# Reading a minibinder interface on an MmcB-related protein

The target was an MmcB-related DNA repair protein from Alphaproteobacteria, or possibly one domain of it: MNENDVDNKLAAMAPGHRLARGVGRALTDLGWSCLFEVVLKTGRRVDIMALDEKGRIAVVEIKSSLADFRSDGKWQEYLEFCDLFFFAVPEDFPRDVLPDEPGLIIADRYTAAVIREAPETSLAPARRKALTLRFARTAGQRLLQALDPRGGI

The starting design was a 67-residue minibinder: MTPRERKLQRVMRETERWVRESGIATYSGQIAELRRFLAAQMAAGDETAAEGISRVTRKLEVLERKQ

Here is the predicted structure of the unmutated complex.
Amino acid sequence: MNENDVDNKLAAMAPGHRLARGVGRALTDLGWSCLFEVVLKTGRRVDIMALDEKGRIAVVEIKSSLADFRSDGKWQEYLEFCDLFFFAVPEDFPRDVLPDEPGLIIADRYTAAVIREAPETSLAPARRKALTLRFARTAGQRLLQALDPRGGI
Amino acid sequence: MTPRERKLQRVMRETERWVRESGIATYSGQIAELRRFLAAQMAAGDETAAEGISRVTRKLEVLERKQ
């Protein structure tokens, strides 16, 4: 994919998807493998799930606006599904309204930076195994779909 | 290193040099100017230059938080 093709895709993306691209790039540079829009066993959808070489699982929830943050009163439900939890926001987001305990990432469509580290709360072993398996199966399905699309999106 | 990566590194070095020579006393002021440069490169369609400026801007934000 050349630079012009990438530019056309970016222009068509929703604002939250552009932030996810920047976060994904930055986390990849830091040694994480990322998946977007992972559906958990509970049916909730995680914006970004990331896995590092030590088997740690990070969840990043993107809030593109203050309204976005205020409409989601259930972000705490993600804490039991990761070792590390971050909010990711654009540079013009009013950061002081965010809880202080989660990690904080500032992003745009090109990159991101972790400006507050997340506290690490280790997953129970059974939960880690289940989430790692879900990550791997999701990645495999999506890779095959990208290489051999059968009319699906 | 690919040509794209070489350009990215050059833009980052040039942006960092600009910051050092700007005479702007605060990280917040430097960040504000870099945001204007970023917007200009995005409008020009120069995605690699925009990325380079964005990366430097994020580094300054990390430094600002550590003050």

The site combined the target's D108 to T111 loop, neighbouring strand residues including I106, A113 and I115, a loop carrying E91, and a helix carrying R25 and D29. The binder met this surface mainly with helix 3, supported by helix 2.

Nothing here was measured experimentally; both the structures and the binding effects were computational predictions. Each round compared a variant with the parent sequence, meaning the best design up to that point.

## Helix 3 against the target's strands

In round 1, introducing E61->Y into helix 3 greatly improved predicted binding. The binder's E61 had rested on target I106 with its negative charge close to target E91. Tyrosine kept the I106 contact, packed against E91 and formed a hydrogen bond with it. Replacing a repulsive carboxylate with a neutral hydrogen-bond donor probably accounted for much of the gain. Y61 was carried forward.

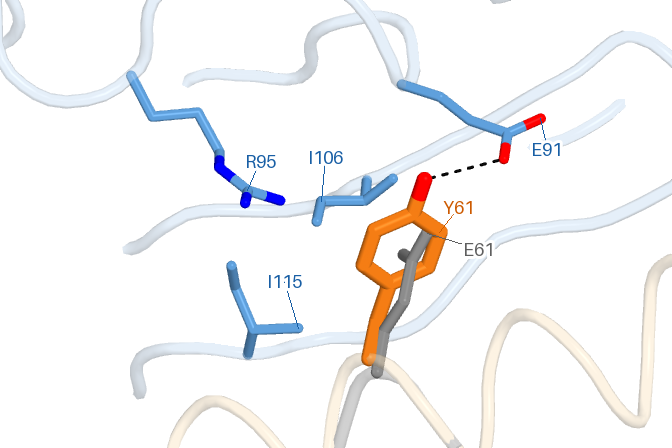
E61->Y beside target E91, R95, I106 and I115, with the old side chain in gray, the new one in orange and target residues in blue. In every panel, a dashed line is a polar contact in that particular model; the discussion ignores those that don't recur across predictions.

The R58->M variant of round 2, also on helix 3, was predicted to bind more avidly than the parent sequence. Arginine had formed salt bridges with target E91 and D108. Methionine gave these up, but kept the packing against target D108, T111, A112 and A113 and added I106 and A107. A flexible nonpolar chain may have suited this partly hydrophobic patch better than a charge, which is costly to remove from water. M58 entered the parent sequence.

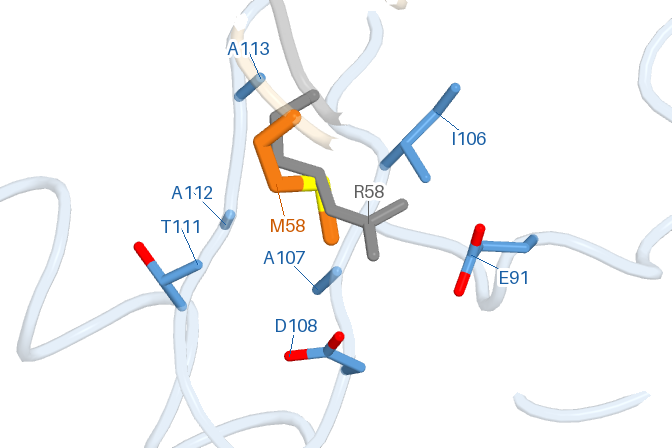
R58->M with target E91, I106, A107, D108 and T111 to A113.

## Around the target's D108 to T111 loop

In round 3, variant A50->G behaved in the predictions as a binder equivalent to the parent sequence. The helix 3 alanine had rested against target Y110, which glycine hardly reached. Nearby, binder E47 lost its hydrogen bond to Y110 and gained salt bridges with target R21 and R25, so the changes may have offset one another. A50 stayed.

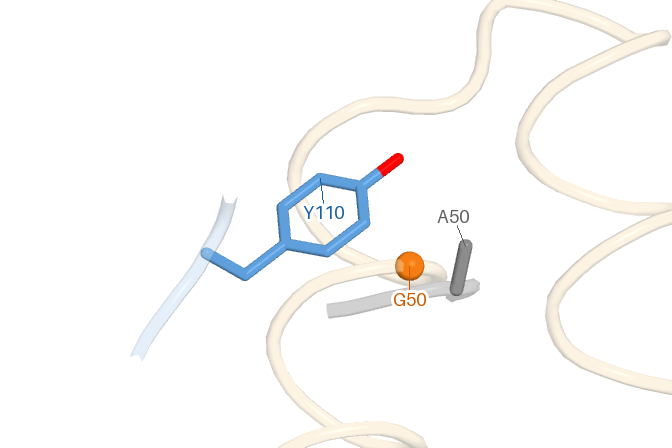
A50->G next to target Y110.

Round 4 introduced T57->Y and M58->I together, and modelled binding was greatly weakened. Binder T57 had only grazed target E91, whereas the tyrosine packed against it and hydrogen-bonded to it. Meanwhile, binder Y61 lost its hydrogen bond to that glutamate, and binder R35 lost its packing there. Isoleucine also lacked methionine's contacts with target I106 and A107. Either crowding around E91 or poorer packing could have contributed, and neither substitution was kept.

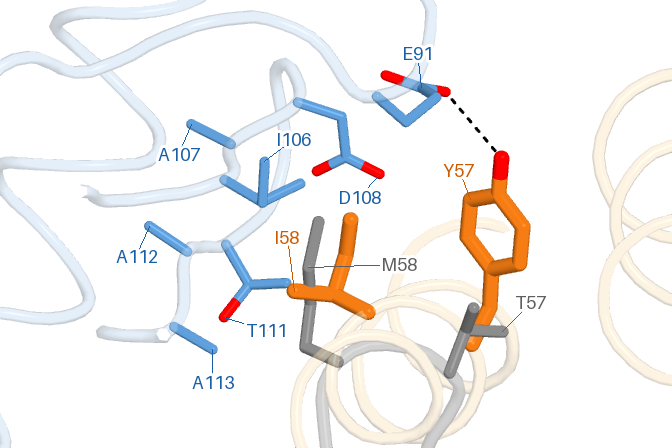
T57->Y and M58->I with target E91, I106 to D108 and T111 to A113.

The M58->S variant of round 5 was expected to bind less avidly than the parent sequence. Serine made only marginal contact with target T111, A112 and A113. The salt bridge from binder R55 to target D29 disappeared, as did the hydrogen bond from binder Y61 to target E91. New salt bridges from binder R35 to target D108 and from binder R65 to target E117 apparently did not compensate, and M58 remained.

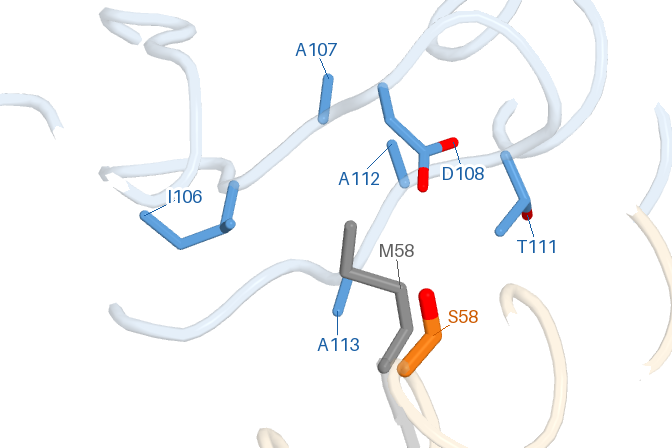
M58->S facing target I106 to D108 and T111 to A113.

In round 6, the variant combining E51->R and M58->F was modelled as a severely compromised binder. Binder E51, on helix 3, had paired with target R25, and arginine turned that salt bridge into a meeting of positive charges. Phenylalanine kept methionine's partners and also reached target E91, while binder M42 lost contact with target R109. The charge reversal was a plausible cause, though its effect could not be separated from that of the bulky ring. The pair was dropped.

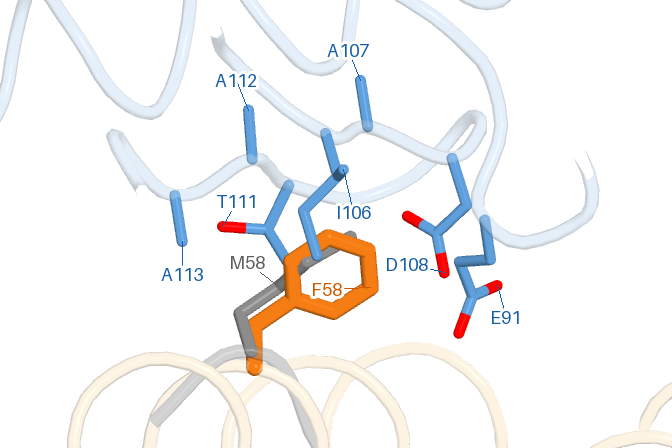
M58->F with target E91, I106 to D108 and T111 to A113.

## A binder loop and the end of helix 3

When T26->S was introduced in round 7, predicted binding was essentially unchanged. This position lay in a binder loop, and neither residue made lasting contact with the target, which was consistent with a missing methyl group mattering little. T26 was retained.

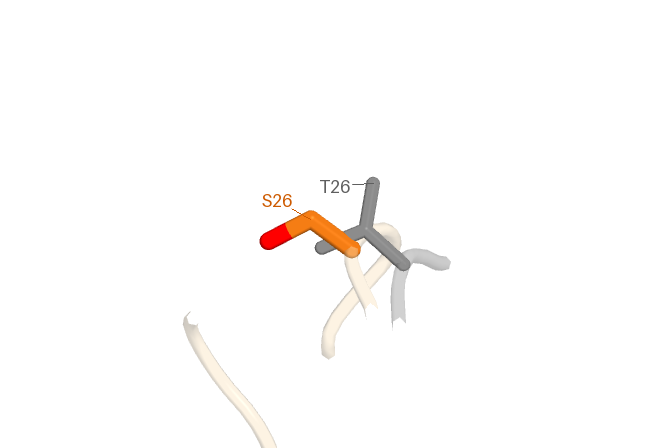
T26->S, with no target residue near enough to be drawn.

The round 8 variant, carrying M58->A and R65->A, was predicted to bind more avidly than the parent sequence. A58 only brushed target T111, A112 and A113, while A65, near the end of helix 3, still touched target I115 as arginine had. The contacts did not explain the gain. Alanine's strong preference for helices might have helped, which would also fit serine's poorer showing at position 58, but neither substitution was tested alone. Both were carried forward.

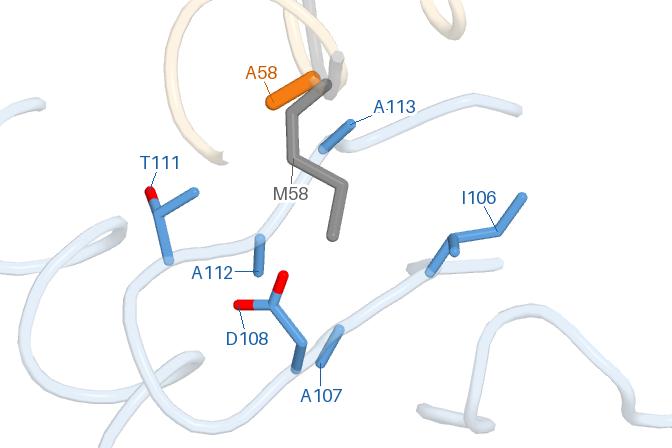
M58->A opposite target I106 to D108 and T111 to A113.

## The acidic side chains of the target

Variant Y61->I behaved as a compromised binder in the round 9 prediction. Isoleucine still lay against target E91 and I106, and both it and binder V62 picked up contact with target A113. It could not, however, hydrogen-bond to E91. This suggested that tyrosine's hydroxyl or ring offered something beyond removal of the original negative charge. Y61 stayed.

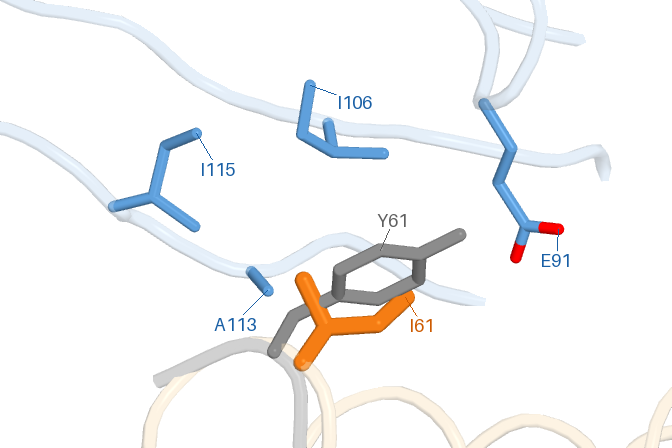
Y61->I among target E91, I106, A113 and I115.

Introducing R35->A into helix 2 in round 10 sharply weakened computed binding. The arginine had packed against target E91 and formed a salt bridge with it, whereas alanine had no persistent target contact. The acidic loop thus lost a positive partner, the likely reason for the drop. R35 was kept.

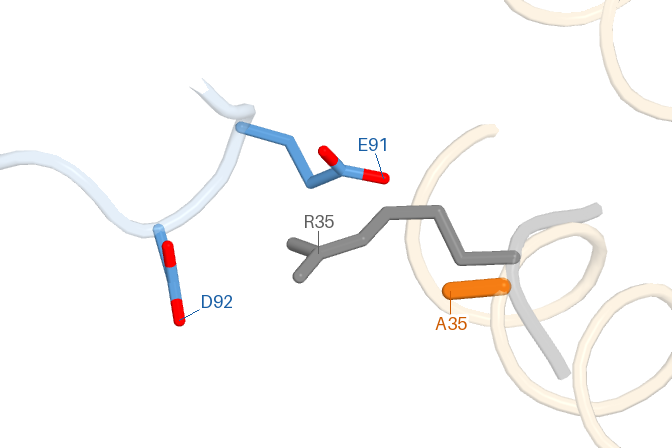
R35->A near target E91 and D92.

The R55->K variant of round 11 was expected to bind about as well as the parent sequence. Both long, basic side chains reached from helix 3 to target T111. Lysine also formed a salt bridge with target D29, which arginine had made in the starting design but lacked in this parent sequence. Exposed ion pairs compete with water, which may be why it brought no clear benefit. R55 remained.

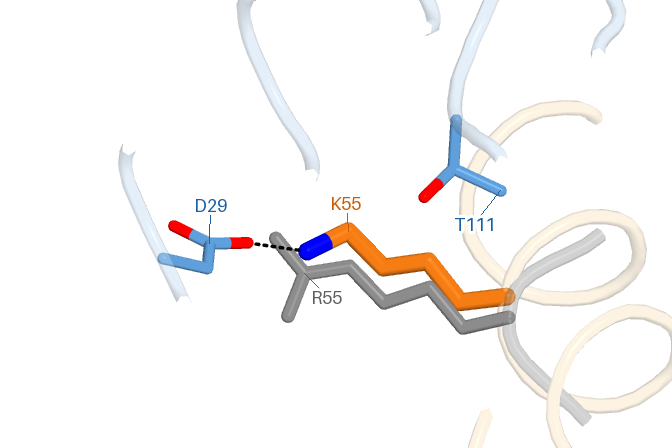
R55->K with target D29 and T111.

In round 12, variant T57->Y was modelled as a much poorer binder. Threonine had skimmed target E91, and this time tyrosine merely skimmed target E91 and D108. Elsewhere, binder D46 and E47 came close to the like charges of target E3 and D7, respectively, perhaps reflecting an unfavorable shift in the pose. The substitution was rejected, and its effect alone suggested that it had also contributed to the loss in round 4.

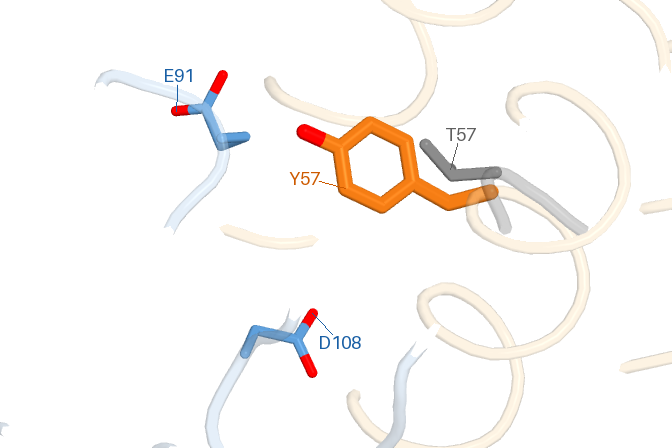
T57->Y beside target E91 and D108.

## Helices 2 and 3 around target Y110

When A50->I was introduced in round 13, predicted binding fell steeply. Isoleucine still touched target Y110, but binder L38 and M42 on helix 2 both lost contact with that ring, and M42 also lost target R109. The larger side chain probably held helix 2 away from the loop, at a cost that a new contact between binder V62 and target A113 did not repay. A50 stayed.

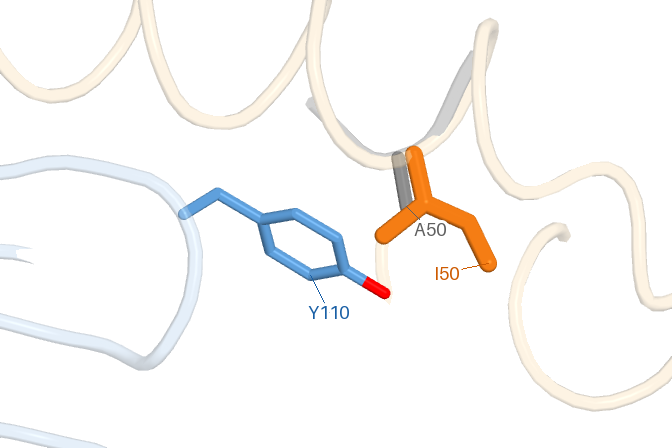
A50->I against target Y110.

The round 14 variant, with E51->I and A65->G, was predicted to bind far less avidly than the parent sequence. Binder E51 had paired with target R25 and leaned on target Y110, while binder A65 had touched target I115. The variant could not be placed reliably on the target, so its contacts were unknown. Isoleucine cannot form a salt bridge and glycine tends to destabilize helices, so either could have mattered. Neither was kept.

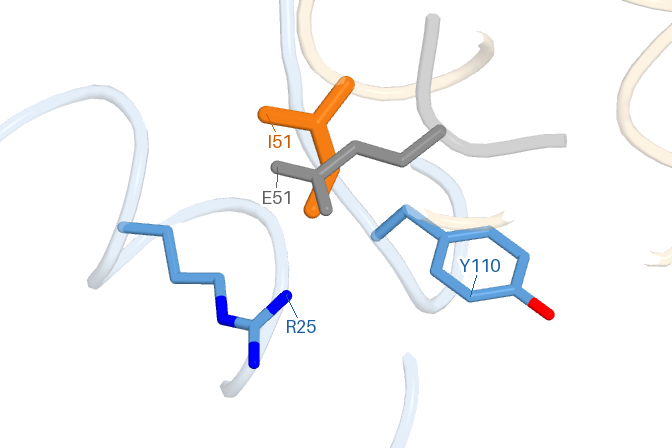
E51->I with target R25 and Y110.

Variant A50->M behaved as a severely compromised binder in the round 15 prediction. Methionine reached target Y110, but again binder L38 and M42 lost the ring and M42 lost target R109. Even a flexible, unbranched chain appeared to take up too much room, and it was discarded.

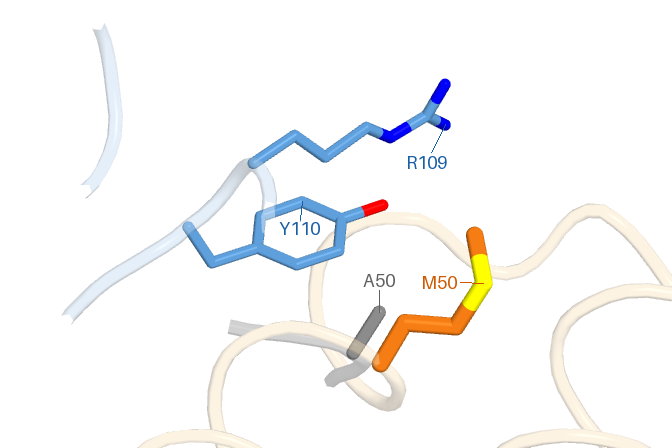
A50->M beside target R109 and Y110.

Introducing A50->V in round 16 greatly weakened modelled binding. Valine kept the contact with target Y110 at the expense of the same helix 2 contacts. Since glycine had been tolerated while valine, isoleucine and methionine had not, a tight size limit was the simplest reading. The parent sequence kept A50.

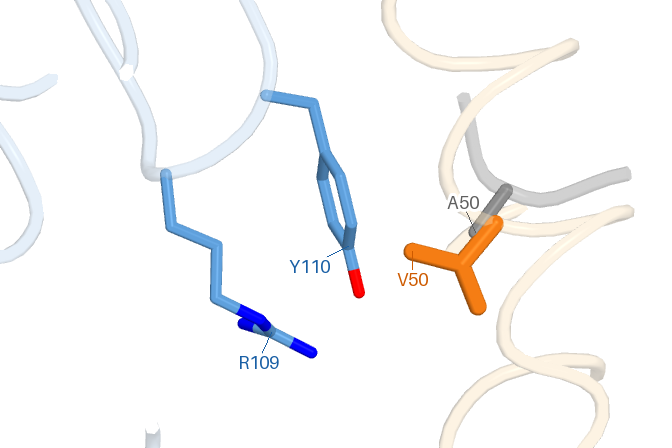
A50->V beside target R109 and Y110.

## The interface as a whole

The best design of the series carried R58->A, E61->Y and R65->A. It ranked far above the start, and its interface was predicted with confidence.

Its sequence was: MTPRERKLQRVMRETERWVRESGIATYSGQIAELRRFLAAQMAAGDETAAEGISRVTAKLYVLEAKQ

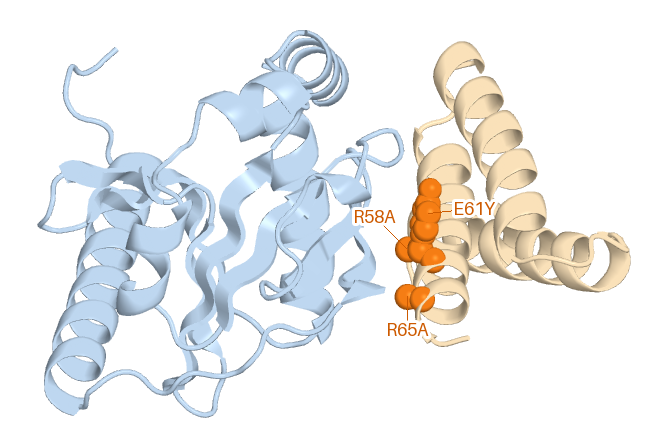
The whole final complex, with the target in pale blue, the binder in pale orange and side chains that differ from the start as orange spheres.

The predictions favored a binder that gave target E91 complementary partners: arginine at binder position 35 for a salt bridge, and tyrosine at 61 for a hydrogen bond plus packing against target I106. They also favored a very small residue at binder position 50, leaving room for binder L38 and M42 to meet target Y110. Binder E47, E51 and S54 completed the surroundings of that ring, with E51 also pairing with target R25 and S54 hydrogen-bonding to target D108, though none of these three was substituted alone.

Binder position 55 accepted arginine or lysine. At 58, methionine outranked arginine and serine, and alanine did better still when accompanied by alanine at 65. The binder features to avoid, on these predictions, were glutamate or isoleucine at 61, loss of R35, tyrosine at 57, and side chains larger than alanine at 50. Replacing binder E51 also looked risky, although that evidence came only from paired substitutions.